# Side-chain recognition between a minibinder and a bacterial Rieske domain-containing protein

The target, a bacterial Rieske domain-containing protein: MLHMATWEKICSIADIPQGQRKSFPLGALDILVVSAGKHFYACSNECPVGGESLEDGDLQGHVMRCQAHSCRTDLSNGKCLSEADLEIAIFPLELRDGWIWVKA

The starting design, a helical minibinder of 83 residues: NLPEEERRRRLDDLVIASRERFRRILEGAERDRRRGLIELARFMKDLERDIERLKREGNEEVAKMFERILKGARVAYRKLAAQ

Backbone model:
């Protein structure tokens, strides 16, 4: 049976102030929502190397540096800048009436 | 659909357990590099078997999650072996 991604209401925009991030479990996924600059990003909350939580990493622009492995991941496209073959899942995100929605 | 919900929960649990195993192996490798290499190699073989089984069962999305974990494990092995 085919799995289809669906839009899920995650949180209020106010729950994630500028420069902040928060993780939200959704089944087997742990979704990280990041407010950086004037954009919101939704991605898997796991370092592409070891799966360590990205939530506590060093965020500069839309690039997250994992604390455990110092891997740099571009949150706009999910690509690991430190290891060319690695990536994390990126999820579509929409703002609807003050709420953050993620398709996952 | 209780049977479908139970199947989904079981698959979710498999992914979570796999990630936890990977994390524990890497933590242990900090203390014992050679054991870490052995455990990573075993883990990668187990993932390869699990991916094949999940694909045969039609669980493509879970198989993709496991493929991402496997890619990370291969990089971790390469880095650990190079030290």
């Amino acid at each position: 049976m085919l799995h289809m991604a669906t839009w899920e209401k995650i949180c209020s925009i106010a729950d994630i102030p500028q420069g902040q991030r928060k993780s939200f479990p959704l089944g087997a996924l742990d979704i990280l929502v990041v407010s950086a600059g004037k954009h919101f990003y939704a991605c898997s909350n796991e370092c592409p190397v070891g799966g360590e939580s990205l939530e506590d990493g060093d965020l500069q622009g839309h690039v997250m540096r994992c604390q455990a492995h110092s891997c740099r991941t571009d949150l706009s496209n999910g690509k690991c800048l430190s290891e060319a073959d690695l990536e994390i899942a990126i999820f579509p995100l929409e703002l609807r009436d003050g709420w953050i929605w993620v398709k996952a | 659909n209780l049977p479908e919900e139970e199947r989904r929960r079981r698959l979710d649990d498999l992914v979570i357990a796999s990630r936890e195993r990977f994390r524990r192996i890497l933590e242990g490798a900090e203390r014992d590099r050679r054991r870490g290499l052995i455990e990573l190699a075993r883990f990668m073989k187990d993932l390869e078997r699990d991916i094949e089984r999940l694909k045969r069962e039609g669980n493509e999305e879970v198989a993709k999650m496991f493929e991402r974990i496997l890619k990370g494990a291969r990089v971790a092995y390469r880095k650990l072996a190079a030290q």

The site on the target consisted mostly of loops. It took in Ala28, Leu29 and Asp30, a glycine-rich stretch from Asn45 to Ser53, and an acidic segment from Glu83 to Glu87, along with His69, Cys71 and the N-terminus.

All structures and binding outcomes here were computed predictions, and none was measured. Each candidate was made by swapping binder residues in the baseline, the best design up to that point, and was compared with it.

## 1. N59Y

The first candidate replaced Asn59, in a binder loop, with tyrosine. The starting design had no reliable placement on the target, so the asparagine's partners were unknown. Predicted binding came out level with the baseline. The candidate could not be placed reliably either, and the swap was dropped.

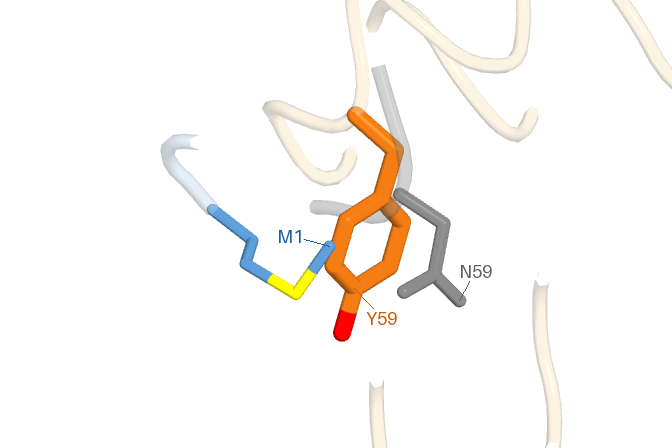
N59Y is shown with target Met1, with the old side chain in gray, the new one in orange and the target in blue. Only one of the repeated predictions is pictured each time, with dashes for its possible hydrogen bonds; only those that persist from model to model count as bonds in the text.

## 2. R19K+F22L+E61S+K71Q

These swaps altered binder Arg19 and Phe22 in helix 1 and removed the charges of Glu61 and Lys71 in helix 3, none of which had assignable contacts. Predicted affinity decreased relative to the baseline. The docking remained uncertain, leaving the loss unexplained, and the set was discarded.

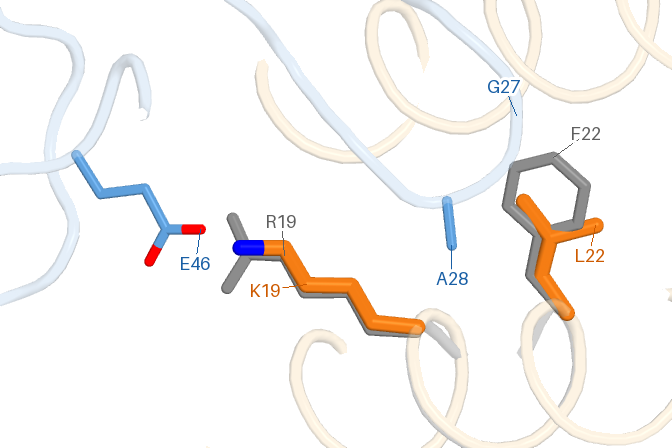
R19K+F22L is shown with target Gly27, Ala28 and Glu46, the old binder superimposed on the new pose.

## 3. R8Q+R23N+E61L+V75Y

Binder Arg8 and Arg23 in helix 1 became neutral amides, while Glu61 and Val75 in helix 3 became leucine and tyrosine. Their original partners were likewise unknown. The modelled complex showed impaired binding. No trustworthy arrangement emerged to single out a cause, and the baseline stood.

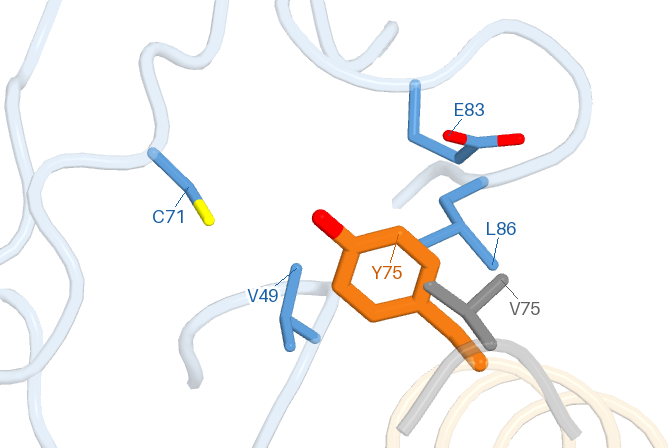
V75Y is shown with target Val49, Cys71, Glu83 and Leu86.

## 4. R23Y+G72Y

Tyrosines replaced Arg23 in helix 1 and Gly72 in helix 3 of the still unplaced binder. The takeaway was that predicted binding deteriorated. Either the added bulk or the lost charge might have been responsible, but there was no dependable geometry to consult. Neither swap was kept.

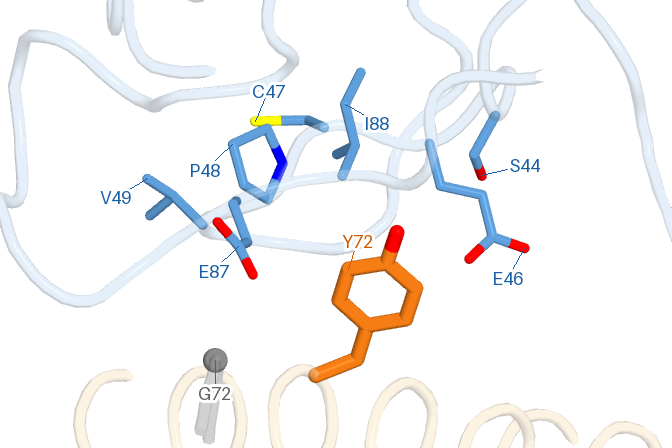
G72Y is shown with target Ser44, Glu46, Cys47, Pro48, Val49, Glu87 and Ile88.

## 5. D12R+R68I+R78N+K79F

This candidate reversed the charge of binder Asp12 in helix 1 and neutralized Arg68, Arg78 and Lys79 in helix 3, all without established partners. The computed result was a loss of binding relative to the baseline, which was retained. Removing basic residues could be costly against an acidic site, although the uncertain placement left this a conjecture.

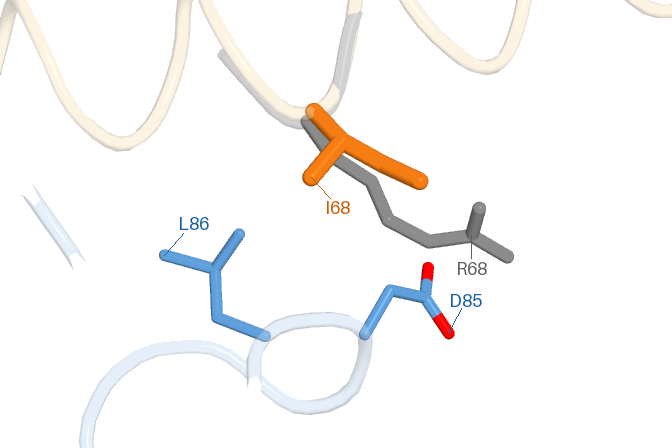
R68I is shown with target Asp85 and Leu86, the old binder superimposed on the new pose.

## 6. F22H

Binder Phe22 in helix 1, whose contacts were undefined, became histidine. Predicted affinity increased greatly, and the candidate became the baseline.

The binder now had a credible placement, with its His22 against target Gly50. Glycine leaves its backbone exposed, so a polar ring plausibly suited this surface better than a purely hydrocarbon one.

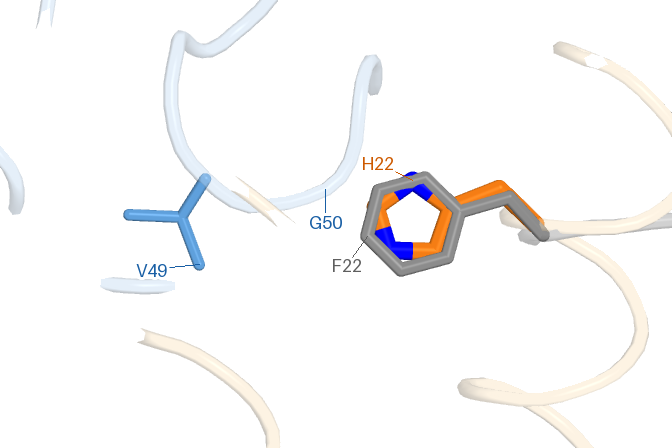
F22H is shown with target Val49 and Gly50.

## 7. V15L+H22Y

In binder helix 1, Val15, which rested on target Ala28, became leucine, and His22, beside target Gly50, became tyrosine. The modelled complex showed improved binding, and both swaps were carried forward.

Binder Leu15 only grazed target Ala28 and Leu29. Binder Tyr22 lay over target Val49 and Gly50 and hydrogen-bonded to the Val49 backbone. That bond, unavailable to a phenylalanine side chain, was a likely contributor, though this candidate did not separate the swaps. Binder Arg68 also settled against target Glu87 and Ile88.

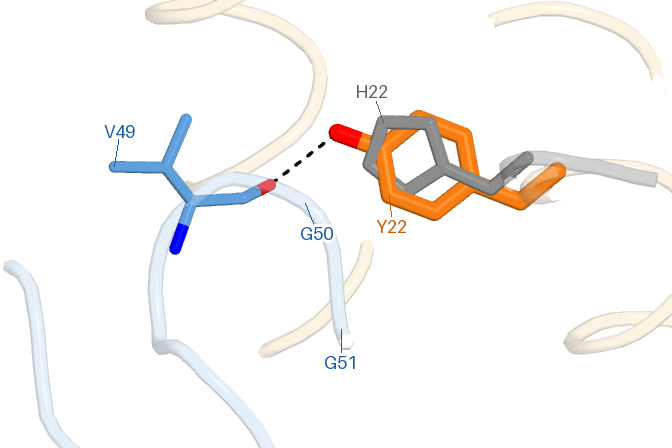
H22Y is shown with target Val49, Gly50 and Gly51.

## 8. R78N

Binder Arg78 in helix 3, which formed a salt bridge with target Glu83, became asparagine. Predicted binding deteriorated. The shorter, neutral side chain held no lasting contact with the target, suggesting that the charge pair had mattered. Arginine stayed.

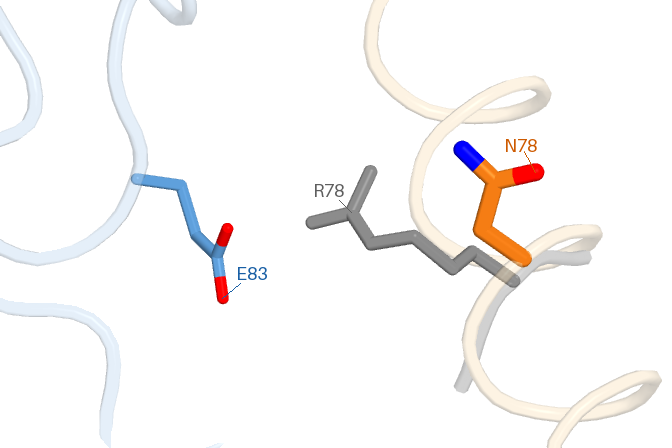
R78N is shown with target Glu83.

## 9. K79R

The neighboring binder residue, Lys79, also paired with target Glu83 and was swapped for arginine. The result was a predicted gain in binding over the baseline, and the swap was kept.

Arg79 made the same salt bridge, so the contacts alone did not explain the gain. Its broad guanidinium group may have engaged the carboxylate with better geometry than lysine's amine.

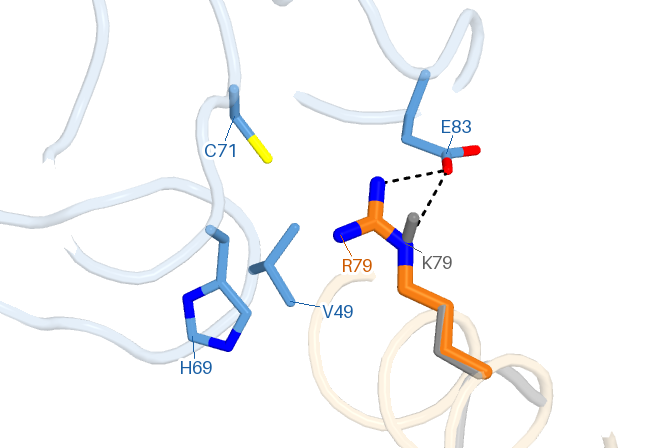
K79R is shown with target Val49, His69, Cys71 and Glu83.

## 10. R8V+L11V+N59Y+A73Y

Valines replaced binder Arg8 and Leu11 in helix 1, and tyrosines replaced Asn59 in the loop and Ala73 in helix 3. Arg8 had lacked a stable partner, Leu11 and Asn59 had touched target Met1, and Ala73 had brushed target Val49. Predicted affinity decreased sharply, and the set was rejected.

Binder Val8 met target His3, binder Val11 lost contact, and binder Tyr59 skimmed target Leu2. Binder Tyr73 now lay against target Gly50. Meanwhile the binder lost the hydrogen bond from Tyr22 to target Val49, the contact of Leu26 with target Gly50, and that of Met65 with target Leu29. The large ring at position 73 may have crowded the glycine-rich loop, but it was not tested alone.

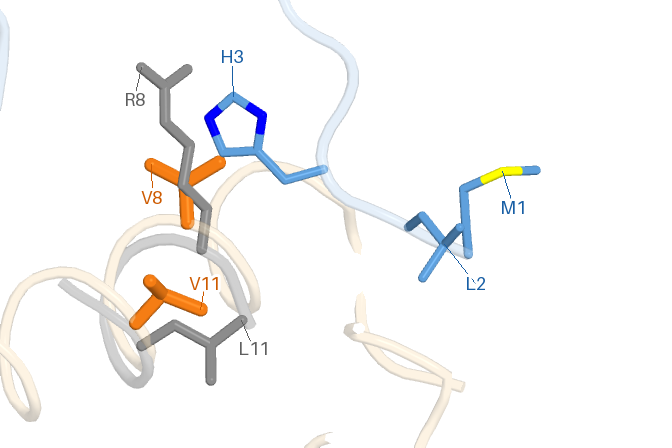
R8V+L11V is shown with target Met1, Leu2 and His3.

## 11. L15V

Binder Leu15, in marginal contact with target Ala28, was returned to valine. The modelled complex showed essentially unchanged binding, so the baseline kept leucine. Valine sat more closely against the alanine, yet either aliphatic residue seemed adequate. This pointed to H22Y as the probable source of the gain in candidate 7.

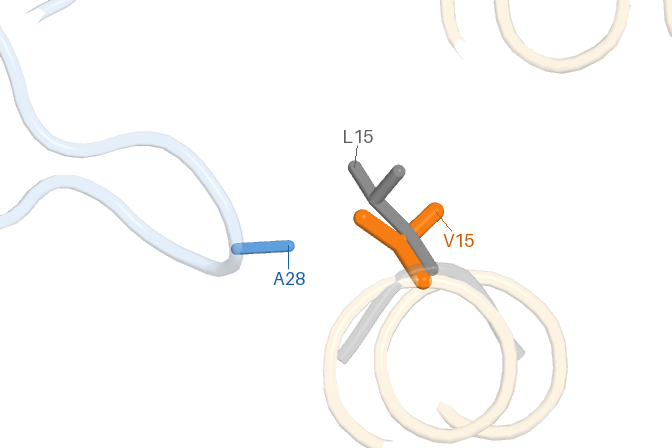
L15V is shown with target Ala28.

## 12. E4Y+L26I

In binder helix 1, Glu4, which brushed target Met1 and Leu2, became tyrosine, and Leu26, which leaned on target Gly50, became isoleucine. For this pair, predicted binding deteriorated, and neither swap was kept.

Binder Tyr4 made only glancing contact with target His3 and Met4, as did binder Ile26 with target Gly50 and Glu52. A β-branched side chain may have fitted that loop less well, though E4Y could also have contributed.

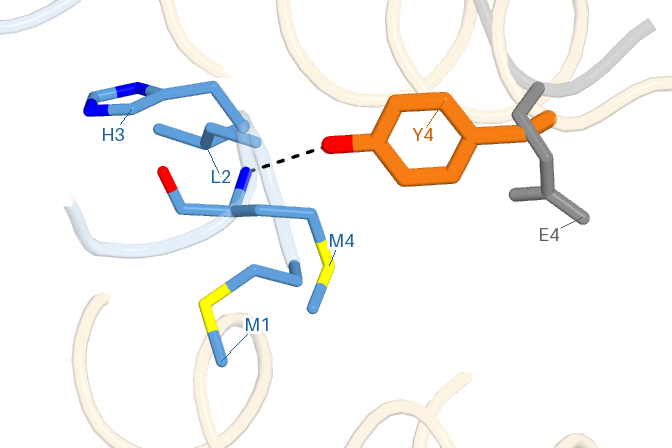
E4Y is shown with target Met1, Leu2, His3 and Met4.

## 13. I16V

Binder Ile16 in helix 1, seated against target Ala28, was shortened by one carbon to valine. The computed result was a large loss of binding relative to the baseline. Valine still sat against the same alanine, so the contacts did not account for the loss. Isoleucine was retained.

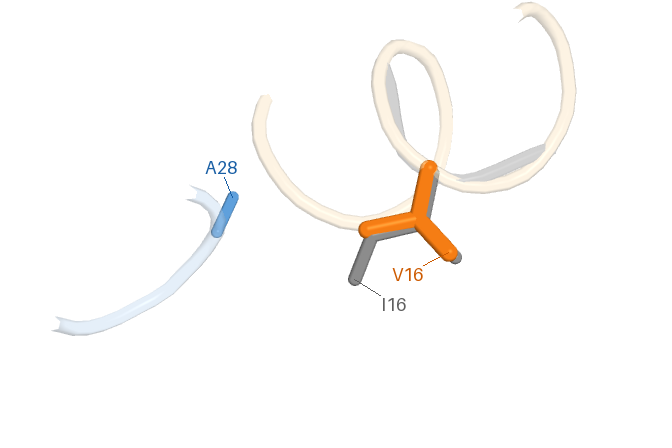
I16V is shown with target Ala28.

## 14. L15V+L26S+N59Y+I69K

Before these swaps, binder Leu15 grazed target Ala28, binder Leu26 rested on target Gly50, and binder Asn59 touched target Met1. Binder Ile69 in helix 3 had no persistent partner. Predicted affinity increased, and the whole set entered the baseline.

Binder Ser26 hydrogen-bonded to the backbone of target Gly50 and fitted against target Gly50 and Glu52, while binder Lys69 formed a salt bridge with target Glu46. Binder Val15 closed on target Ala28, and binder Tyr59 only brushed target Met1.

Other contacts shifted. Binder Arg19 gave up its salt bridge with target Glu46 and met target Asp30, and binder Tyr22 gained close contact with target Val49 and Gly51. Binder Met65 left target Leu29, and binder Arg68 lost its salt bridge with target Glu87.

Since L15V and N59Y had each been neutral alone, the polar interactions of Ser26 and Lys69 were the likelier explanation, although neither was isolated.

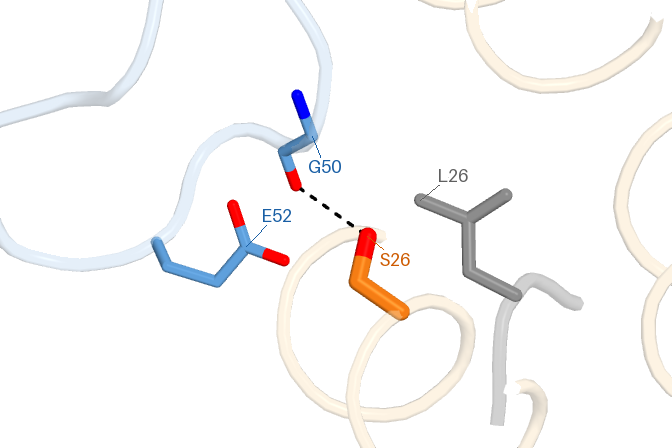
L26S is shown with target Gly50 and Glu52.

## 15. I16T

Binder Ile16, still against target Ala28, became threonine. The modelled complex showed about the same binding, and the baseline stood.

Thr16 scarcely reached the alanine, and binder Ser26 lost its close fit against target Gly50. Threonine is about the size of valine, so a simple need for bulk could not explain both this result and that of I16V. The different baselines may have mattered.

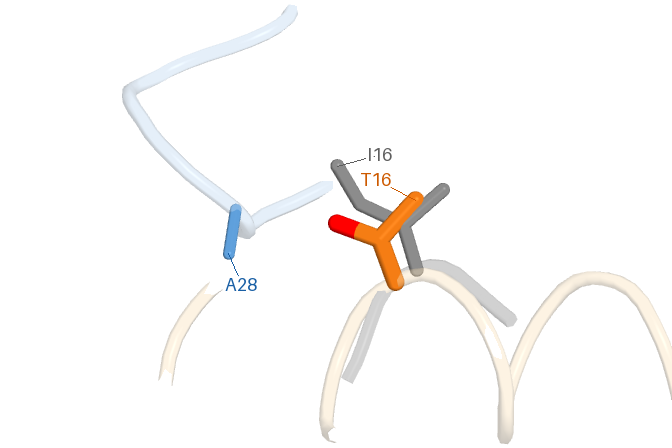
I16T is shown with target Ala28.

## 16. R8I

Binder Arg8, early in helix 1 and lightly touching target His3, became isoleucine. Predicted binding held steady, and the swap was not adopted.

Binder Ile8 lay against target Leu2. Binder Ser26 loosened against target Gly50, while binder Glu30 was no longer near the like charge of target Glu52. These changes may have offset one another, or each may have mattered little.

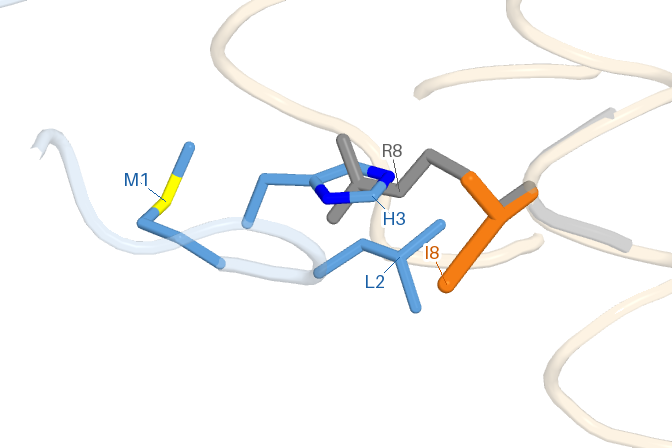
R8I is shown with target Met1, Leu2 and His3.

## 17. R19N+K71A

Binder Arg19, which hydrogen-bonded to the backbone of target Ala28 and lay along target Asp30, became asparagine. Binder Lys71, at the fringe of target Asp85 and Leu86, became alanine. The result was a predicted loss of binding, and the baseline was retained.

Binder Asn19 only skimmed target Ala28 and Glu46, binder Ala71 brushed target Leu86, and binder Arg23 lost its contact with target Ser53. Asparagine was probably too short to preserve the backbone hydrogen bond, though a cost from K71A could not be excluded.

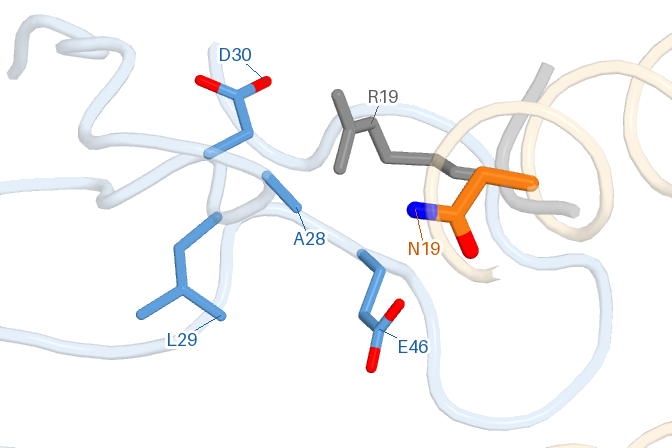
R19N is shown with target Ala28, Leu29, Asp30 and Glu46.

## The resulting design and the target's preferences

The best design overall was candidate 14: NLPEEERRRRLDDLVIASRERYRRISEGAERDRRRGLIELARFMKDLERDIERLKREGYEEVAKMFERKLKGARVAYRRLAAQ

It differed from the start by F22Y+L26S+N59Y+I69K+K79R, position 15 having returned to valine. Its predicted binding was far better than that of the starting design, and its interface was modelled with confidence.

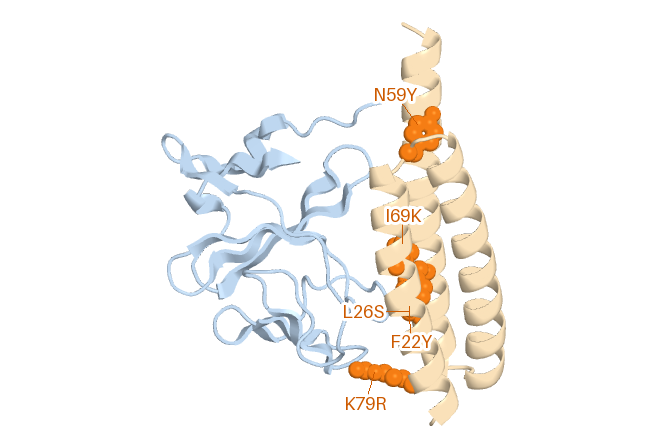
The whole final complex is shown with the target in pale blue, the binder in pale orange and the side chains that differ from the start as orange spheres.

The predictions favored polar groups from binder helix 1 against the target's glycine-rich loop. Position 22 gave the clearest evidence: it called for a ring able to hydrogen-bond, with tyrosine reaching the backbone of target Val49. A small hydroxyl residue at 26 appeared to suit target Gly50, though only in a combined swap. Arginines at 19 and 23 reached both the target backbone and target Asp30, and every candidate that replaced either, always among other swaps, fared worse.

On helix 3, the predictions favored basic side chains facing target carboxylates: arginines at 78 and 79 for Glu83 and, less certainly, lysine at 69 for Glu46. Aliphatic residues completed the interface, with binder Val75 against target Val49 and Leu86, and binder positions 15 and 16 against target Ala28. Valine or leucine served at 15, and isoleucine was the safest choice at 16. Single swaps at 8 and 59, near the target's N-terminus, made little difference.

The predictions disfavored phenylalanine at binder position 22, valine at 16 and a short neutral residue at 78. Combined swaps also suggested caution with isoleucine at 26 and with large rings at 72, 73 or 75.